The target was an aminotransferase class V-fold PLP-dependent enzyme from a Clostridiales bacterium.

Target sequence: MGGLVSLGSSIKYLENIGMNKIKRYILNLKDYLMQSLKELNKEYKRPIIRMITRDMCAVCSNLSLGIVSFNVEGIESLEIAQILSDNNIYVRENNDCMNIQKQFIRVSLGIYNTKQDIDIFIQTLKKIIDYYL

Starting minibinder sequence: SEEKRKKILIRIVKRMYKHDKRKTKRDRKRNKGKSKKIFKRRMKITKKNFKIMMSLLNQGDLESVSRIISAIIMA

A model of the two together, with the target as the first chain:
């Protein structure tokens, strides 16, 4: 890698290849999370887990690629996020600026995440939901 | 913040208390003929857990409250 620093267009080409691999990995994790949430929804009488797509920023930012937002009907997002955090699963809750009462949970996936991390999140989320139903 | 976390935990504990009471009453109504002792014991446990968690919250021991909540929900 040291020798490639002196080759401007070649270094940029190699960096783009690495960025594309990272993007594909994160998109694969995002797809896995989204599919896992959809499968979890099938366990209930109706789809109470509502995914919220933030598609306007996903193309422009690599960090946005790994973001999945959702809320759960009948359960406060702030409370879900707190219980997850107390079980070492760190998510963010956000208010919708256009809708004061609308809250959601934001999961941010990075390169150090795995499908096992997602499975643990889904299992924990299921236990929280099942407790309140 | 610590104060924000405390407020959220109070909301969770109160919601769990209301939920557990409602579930016990609903289950009792559905199980005519079953011993009332089972549902009375469940109500005592619900009240005991609530009192313990509220006392810990008052003392500022948020970690113990979080552990109890997790134990109840993740069981």
């Amino acid at each position: 890698m040291g020798g490639l620093v002196s080759l401007g267009s070649s270094i940029k080409y190699l960096e783009n290849i690495g960025m594309n691999k990272i993007k594909r990995y994160i998109l694969n994790l995002k797809d896995y999370l989204m599919q896992s949430l959809k499968e979890l929804n099938k366990e209930y009488k109706r789809p109470i887990i509502r995914m919220i797509t933030r598609d306007m920023c996903a193309v422009c930012s690599n960090l946005s690629l790994g973001i999945v937002s959702f809320n759960v009907e009948g359960i406060e997002s702030l409370e879900i996020a707190q219980i997850l955090s107390d079980n070492n699963i760190y998510v963010r809750e956000n208010n919708d600026c256009m809708n004061i009462q609308k809250q959601f949970i934001r999961v941010s996936l990075g390169i150090y995440n795995t499908k096992q991390d997602i499975d643990i999140f889904i299992q924990t989320l299921k236990k929280i939901i099942d407790y309140y139903l | 913040s610590e104060e924000k976390r405390k407020k959220i935990l109070i909301r969770i504990v109160k919601r769990m208390y209301k939920h557990d009471k409602r579930k016990t009453k609903r289950d009792r109504k559905r199980n005519k003929g079953k011993s009332k002792k089972i549902f009375k014991r469940r109500m005592k446990i619900t009240k005991k857990n609530f009192k313990i968690m509220m006392s810990l919250l008052n003392q500022g021991d948020l970690e113990s409250v979080s552990r109890i909540i997790s134990a109840i929900i993740m069981a």

Every structure and every effect on binding described here was computationally predicted rather than measured.

## Mutant 1

Following the binder swaps R11Q, R15I, M16G and S70N, the complex was predicted to be far less stable than that of the starting design, the initial reference. R11 had formed salt bridges with target E76 and E79, and R15 with E79, while M16 lay against target Y131 and S70 hydrogen-bonded to target N87. The mutant could not be placed reliably, but removing both positive charges beside an acidic patch was a plausible cost.

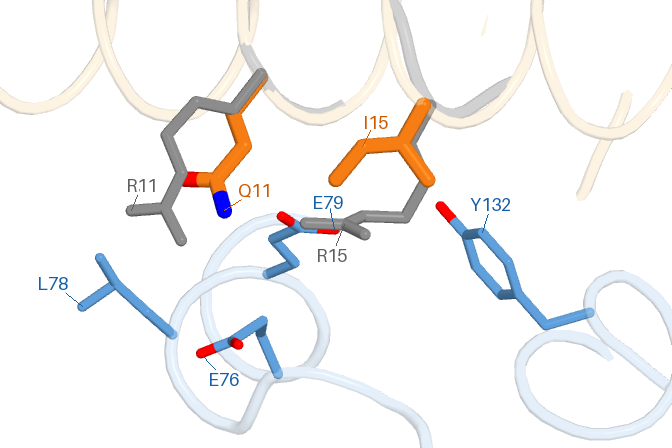
R15I and R11Q overlaid on the reference pose, with old side chains in gray, new ones in orange, and target E76, L78, E79 and Y132 in blue. Dashes in these pictures mark polar contacts in a single prediction; a bond that most other predictions lack is treated as absent in the text.

## Mutant 2

With I8T, R15L, I72N and I73S, the binder was predicted to hold the target far more loosely. I8 had rested on target L78 and Q82, I72 on Y131, and I73 on I83, I128 and Y131. No dependable pose emerged. Polar replacements probably covered these largely nonpolar surfaces poorly, although R15L also removed the charge that paired with target E79.

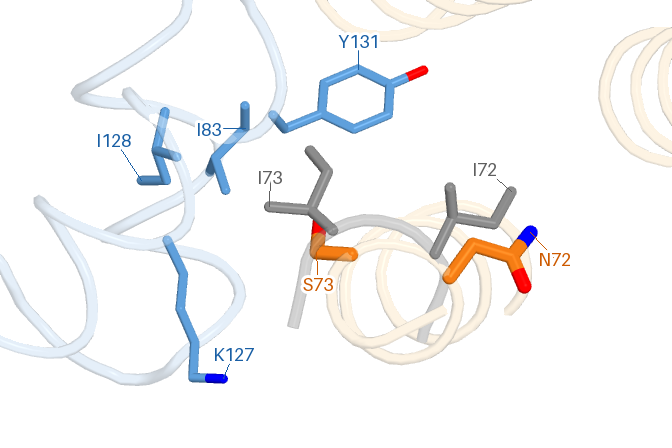
I73S and I72N overlaid on the reference pose beside target I83, K127, I128 and Y131.

## Mutant 3

As far as predicted binding went, L9I, M16N, H19Y and D20N were together highly detrimental. L9 had only grazed target Q82 and D86, but the others converged on target Y131: M16 packed against it, D20 hydrogen-bonded to it, and H19 bonded to its backbone while also contacting Y132. Disturbing this cluster may explain the loss, though the new arrangement was uncertain.

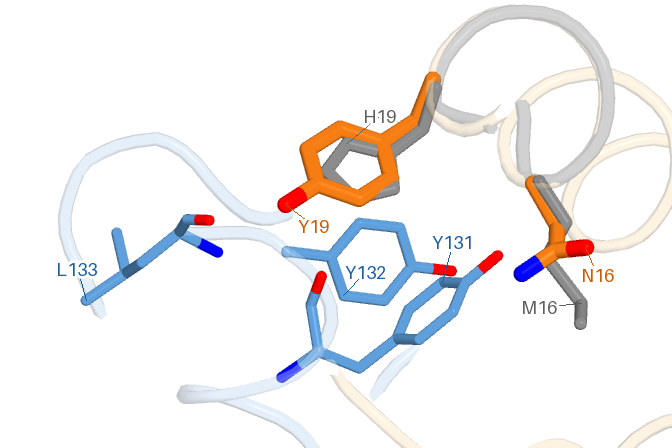
H19Y and M16N superimposed on the reference pose near target Y131, Y132 and L133.

## Mutant 4

All told, the mutant carrying K4M, I12V, R15L and S70N was computed to bind far more weakly. K4 had lacked a steady partner, whereas I12 in the first helix had sat against target E79, Q82 and I83. Shortening it while removing the R15 salt bridge could have loosened that helix, but the modelled pose was too doubtful to confirm this.

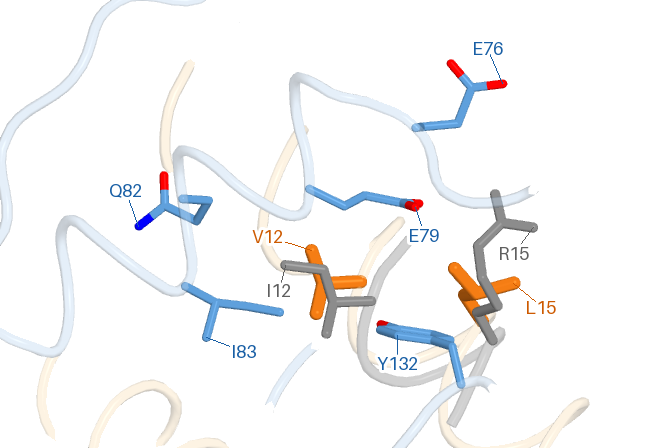
I12V and R15L with target E76, E79, Q82, I83 and Y132.

## Mutant 5

The mutant with I12A and R15Q was expected to show much weaker binding than the reference. Both original residues had contacted target E79, and R15 had also leaned on Y132. The new contacts were unresolved, but alanine offers little packing surface and glutamine cannot form a salt bridge, so either swap could have contributed.

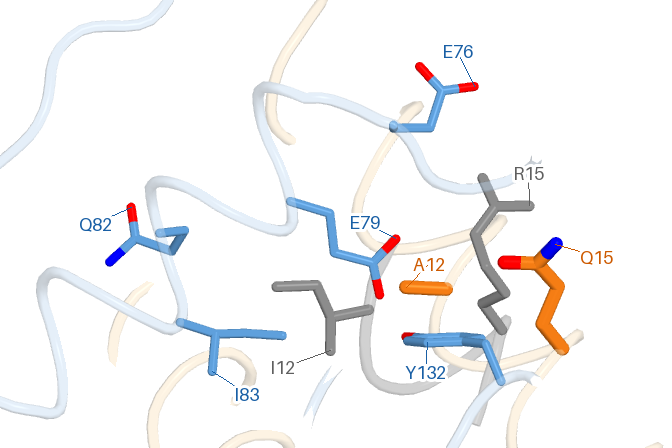
I12A and R15Q with target E76, E79, Q82, I83 and Y132.

## Mutant 6

Once K4M, S66T, I73H and A75D were introduced, the predicted interaction weakened sharply, leaving no trustworthy pose. S66 had hydrogen-bonded to target D86, and A75 had brushed K127. The likeliest chemical mismatch was I73H, which put a polar ring where isoleucine had met target I83, I128 and Y131, although its effect was not isolated.

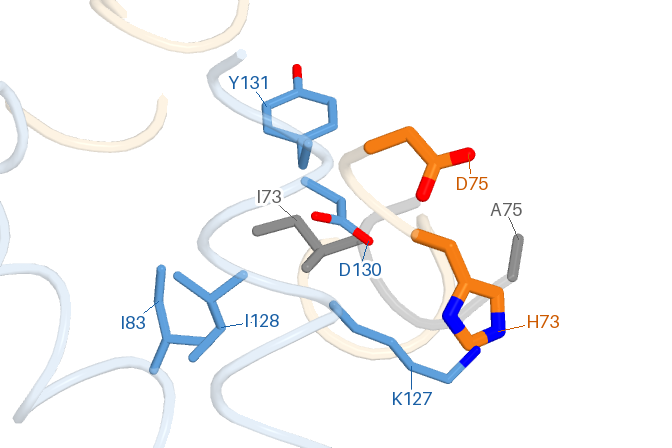
I73H and A75D laid onto the reference pose near target I83, K127, I128, D130 and Y131.

## Mutant 7

Following K4R and M74F, the modelled complex was more stable, and this mutant became the reference. In the binder's terminal loop, M74 had contacted target T124 and K127, with a backbone hydrogen bond to the latter. F74 lacked that bond but kept both packing contacts and also reached target I83, N87 and I128, suggesting that its ring filled the site more fully. R4 only skimmed target L78 and E93, though it may have helped too.

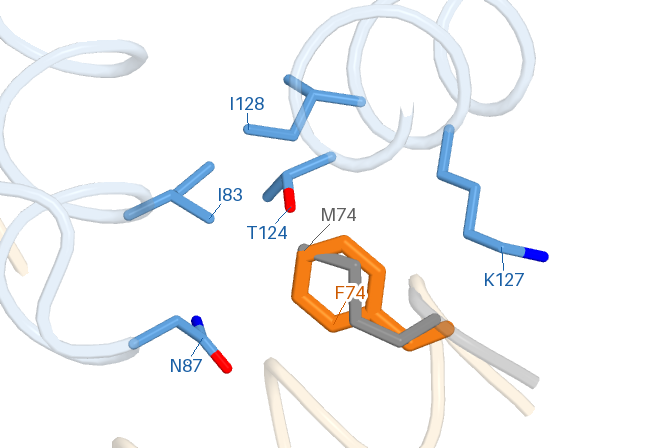
M74F among target I83, N87, T124, K127 and I128.

## Mutant 8

With R5L and F74I, the binder was predicted to attach far more loosely than the new reference, and its placement was uncertain. Leucine could not reproduce the salt bridge from R5 to target D86. The smaller, branched isoleucine may also have failed to span the site that F74 had occupied between target I83 and K127.

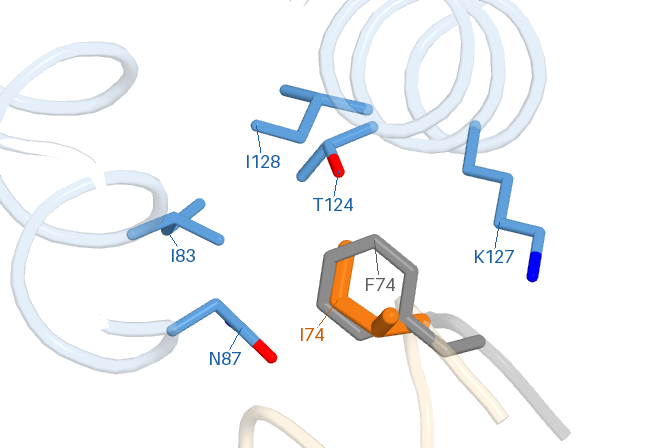
F74I among target I83, N87, T124, K127 and I128.

## Mutant 9

For predicted binding, the pairing of R4F and F74S was detrimental. F4 settled against target L78, but S74 retained only a glancing contact with K127. Binder I73 also shifted from target I128 to K127. The added packing in the first helix apparently did not compensate for vacating the site of the F74 ring.

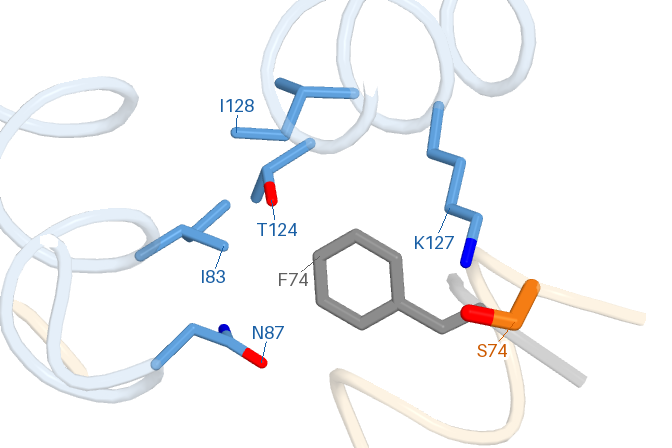
F74S beside target I83, N87, T124, K127 and I128.

## Mutant 10

Overall, the mutant combining R15K, R26I, S66N and I73S was computed to bind much more weakly. R15K preserved the charge that had faced target E79, R26 had scarcely reached target L133, and S66 had bonded to D86. No reliable geometry was obtained, but the loss of hydrophobic I73 was again a reasonable suspect, as in mutants 2 and 6.

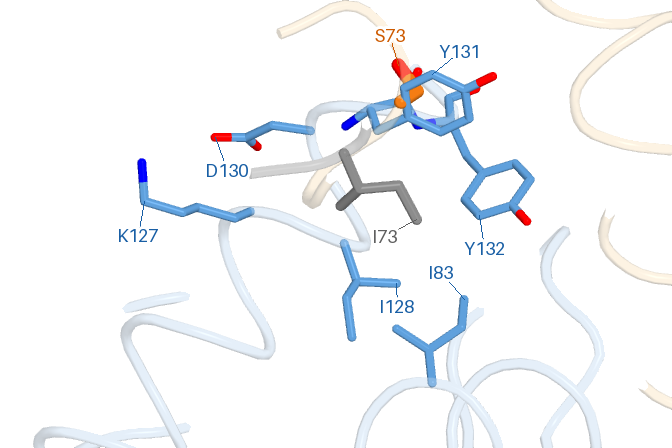
I73S overlaid on the reference pose near target I83, K127, I128 and Y131.

## Mutant 11

The mutant with R15H, S66A, S70N and A75P was expected to bind more strongly than the reference and replaced it, retaining K4R and M74F. H15 exchanged the salt bridge to target E79 for a hydrogen bond and still packed against E79 and Y132. Binder R11 also lost its bridge to E79 but gained contact with target L78.

In the third helix, A66 stayed against target D86 without the serine's hydrogen bond, while N70 kept the bond to target N87 and added one to the D86 backbone. P75 had no lasting partner. The longer reach of asparagine may have helped, although no swap was isolated. The result also showed that R15 was replaceable and that S70N, present in mutants 1 and 4, was not invariably harmful.

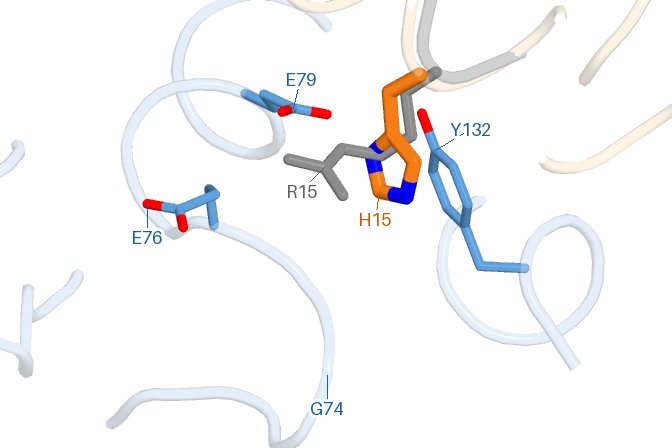
R15H with target G74, E76, E79 and Y132.

## Mutant 12

Once R11F, I12M, K23N and I72M were introduced, the modelled interaction weakened greatly. F11 lay against target E76 and E79, placing a nonpolar ring by acidic groups and forfeiting the E76 salt bridge. Both methionines kept their predecessors' partners, and N23 made only faint contacts. Binder N70 lost its bond to the target D86 backbone and F74 lost target I128, suggesting a disturbance that extended beyond the swapped positions.

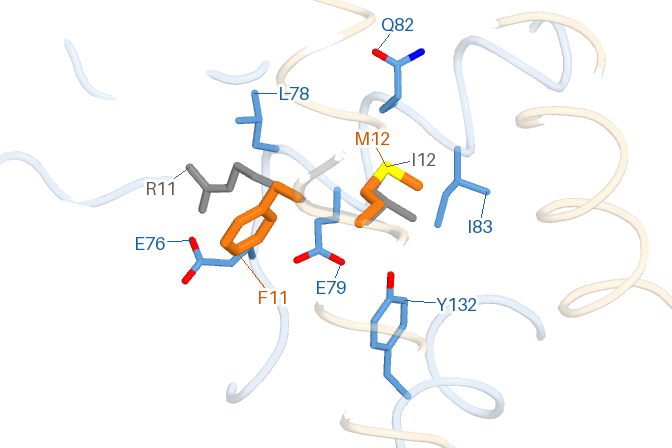
I12M and R11F with target E76, L78, E79, Q82, I83 and Y132.

## Mutant 13

Following K7R and I8V, the complex was predicted to be about equally stable, and the reference was kept. Neither residue at binder position 7 engaged the target steadily. V8 preserved the packing against target L78 and Q82, so the extra carbon of isoleucine appeared dispensable there.

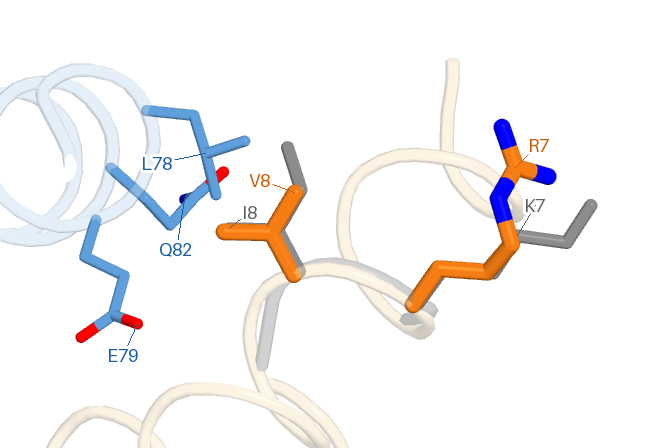
I8V and K7R with target L78, E79 and Q82.

## Mutant 14

With R4F, H15Y, N70S and F74Y, the binder was predicted to grip the target far more loosely. In the current reference, R4 formed a salt bridge with target E93, H15 bonded to E79, and N70 to the D86 backbone and N87. The swaps put these interactions at risk and added a hydroxyl to the well-packed ring at binder position 74. Without a credible pose, the cause remained open.

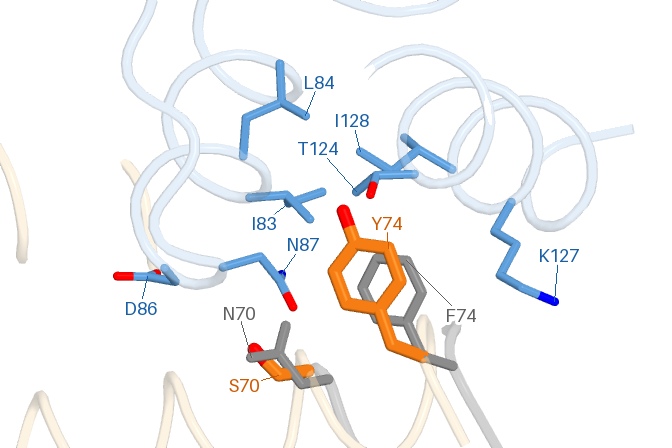
F74Y and N70S laid onto the reference pose near target I83, D86, N87, T124, K127 and I128.

## Mutant 15

As far as computed binding went, I8V with K23R was essentially neutral, and neither swap was carried forward. V8 again maintained contact with target L78 and Q82. Whereas K23 had no steady partner, R23 hydrogen-bonded to the target Y131 backbone, showing that an added contact need not bring a predicted gain.

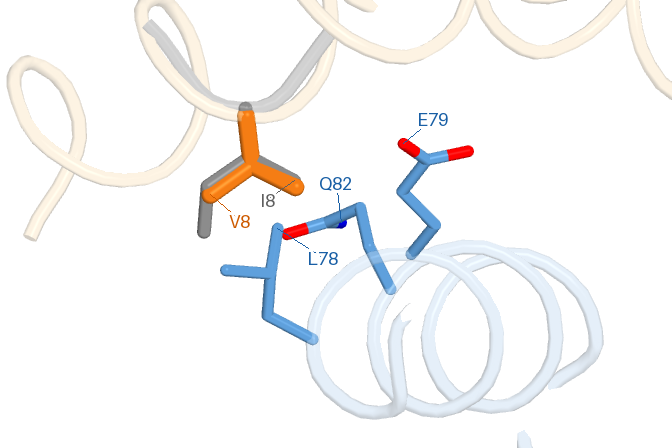
I8V beside target L78, E79 and Q82.

## Mutant 16

All told, the mutant with H15Y and D20K was predicted to bind far more weakly. Y15 packed against target Y132 and bonded to its backbone but abandoned E79. K20 lost the aspartate's hold on target Y131, and binder H19 also disengaged from that tyrosine. New contacts elsewhere, including a backbone hydrogen bond from binder M43 to target Y131, apparently could not make up for the original network.

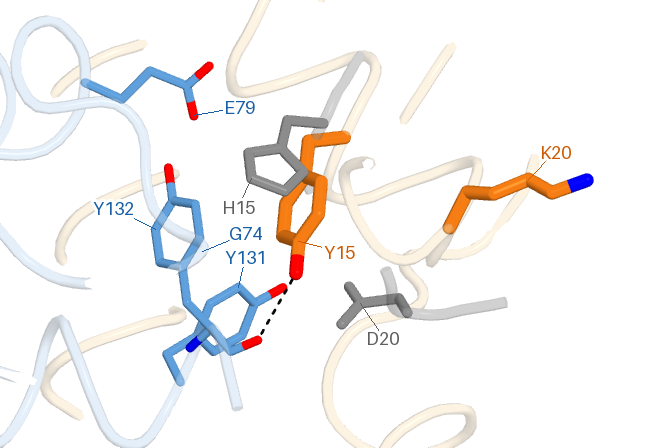
H15Y and D20K with target G74, E79, Y131 and Y132.

## Mutant 17

The mutant with R5L and I12V was expected to show far weaker binding than the reference. L5 lost the salt bridge to target D86 and merely brushed Q82, while V12 kept target E79 but no longer reached Q82 or I83. Binder R4 and R11 also lost target E93 and L78, respectively, consistent with a less securely seated first helix.

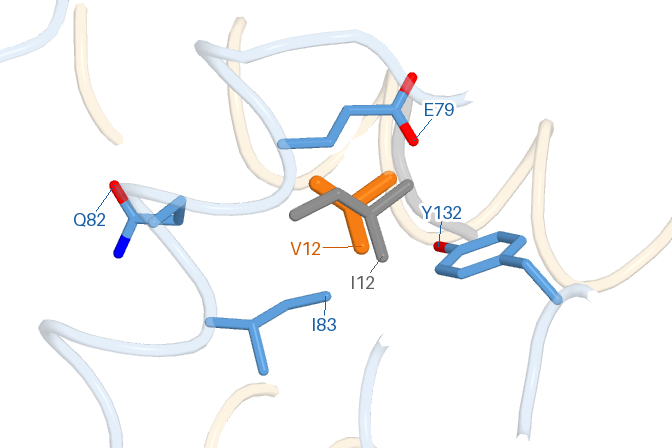
I12V with target E79, Q82, I83 and Y132.

## Mutant 18

Once M16I and F74Y were introduced, the predicted interaction weakened markedly. I16 still rested on target Y131, but Y74 kept only target N87 and K127, losing I83, T124 and I128. Binder I73 also lost target I128, N70 its bond to D86, and R11 its contact with L78. The tyrosine hydroxyl may have been poorly accommodated in a partly hydrophobic site, though a contribution from M16I could not be excluded.

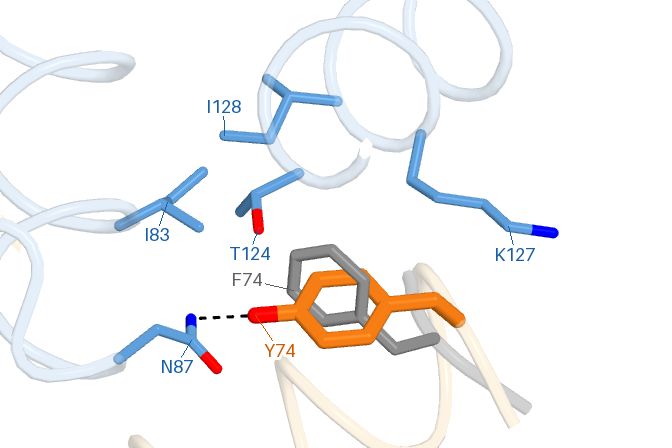
F74Y beside target I83, N87, T124, K127 and I128.

## What the predictions favored

The best design was mutant 11, which carried K4R, R15H, S66A, S70N, M74F and A75P and was predicted to bind far better than the starting design, with a confidently modelled interface.

Final sequence: SEERRKKILIRIVKHMYKHDKRKTKRDRKRNKGKSKKIFKRRMKITKKNFKIMMSLLNQGDLESVARIINAIIFP

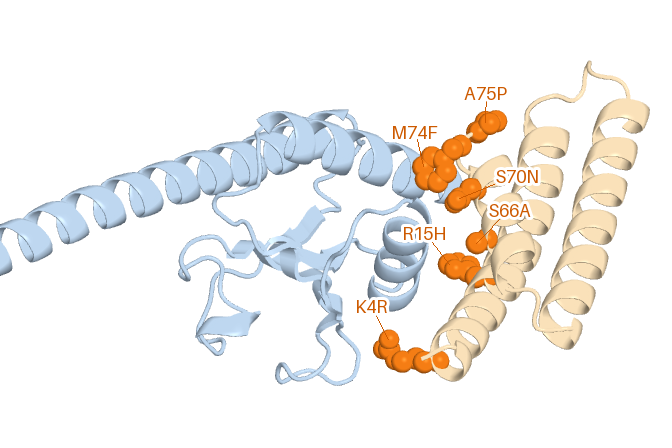
The final complex, with the target in pale blue, the binder in pale orange, and side chains that differ from the start as orange spheres.

Along the binder's first helix, the predictions favored arginines at positions 4, 5 and 11, facing target E93, D86 and E76, respectively. Hydrophobic packing accompanied them, with isoleucine or valine at position 8 and isoleucine at 12. Histidine at 15 suited target E79 and Y132, while binder M16, H19, D20 and I72 surrounded target Y131 with nonpolar surface and hydrogen bonds. Toward the binder's end, the favored arrangement had a small residue at 66, asparagine at 70 for target D86 and N87, and hydrophobic I73 and F74 against target I83 and I128.

Because swaps always came in groups, the cautions remain inferences. The predictions argued against removing the charge at binder position 5 or 11, shrinking 12, placing tyrosine at 15, reversing the charge at 20, making 73 polar, or replacing F74 with a smaller or hydroxyl-bearing side chain.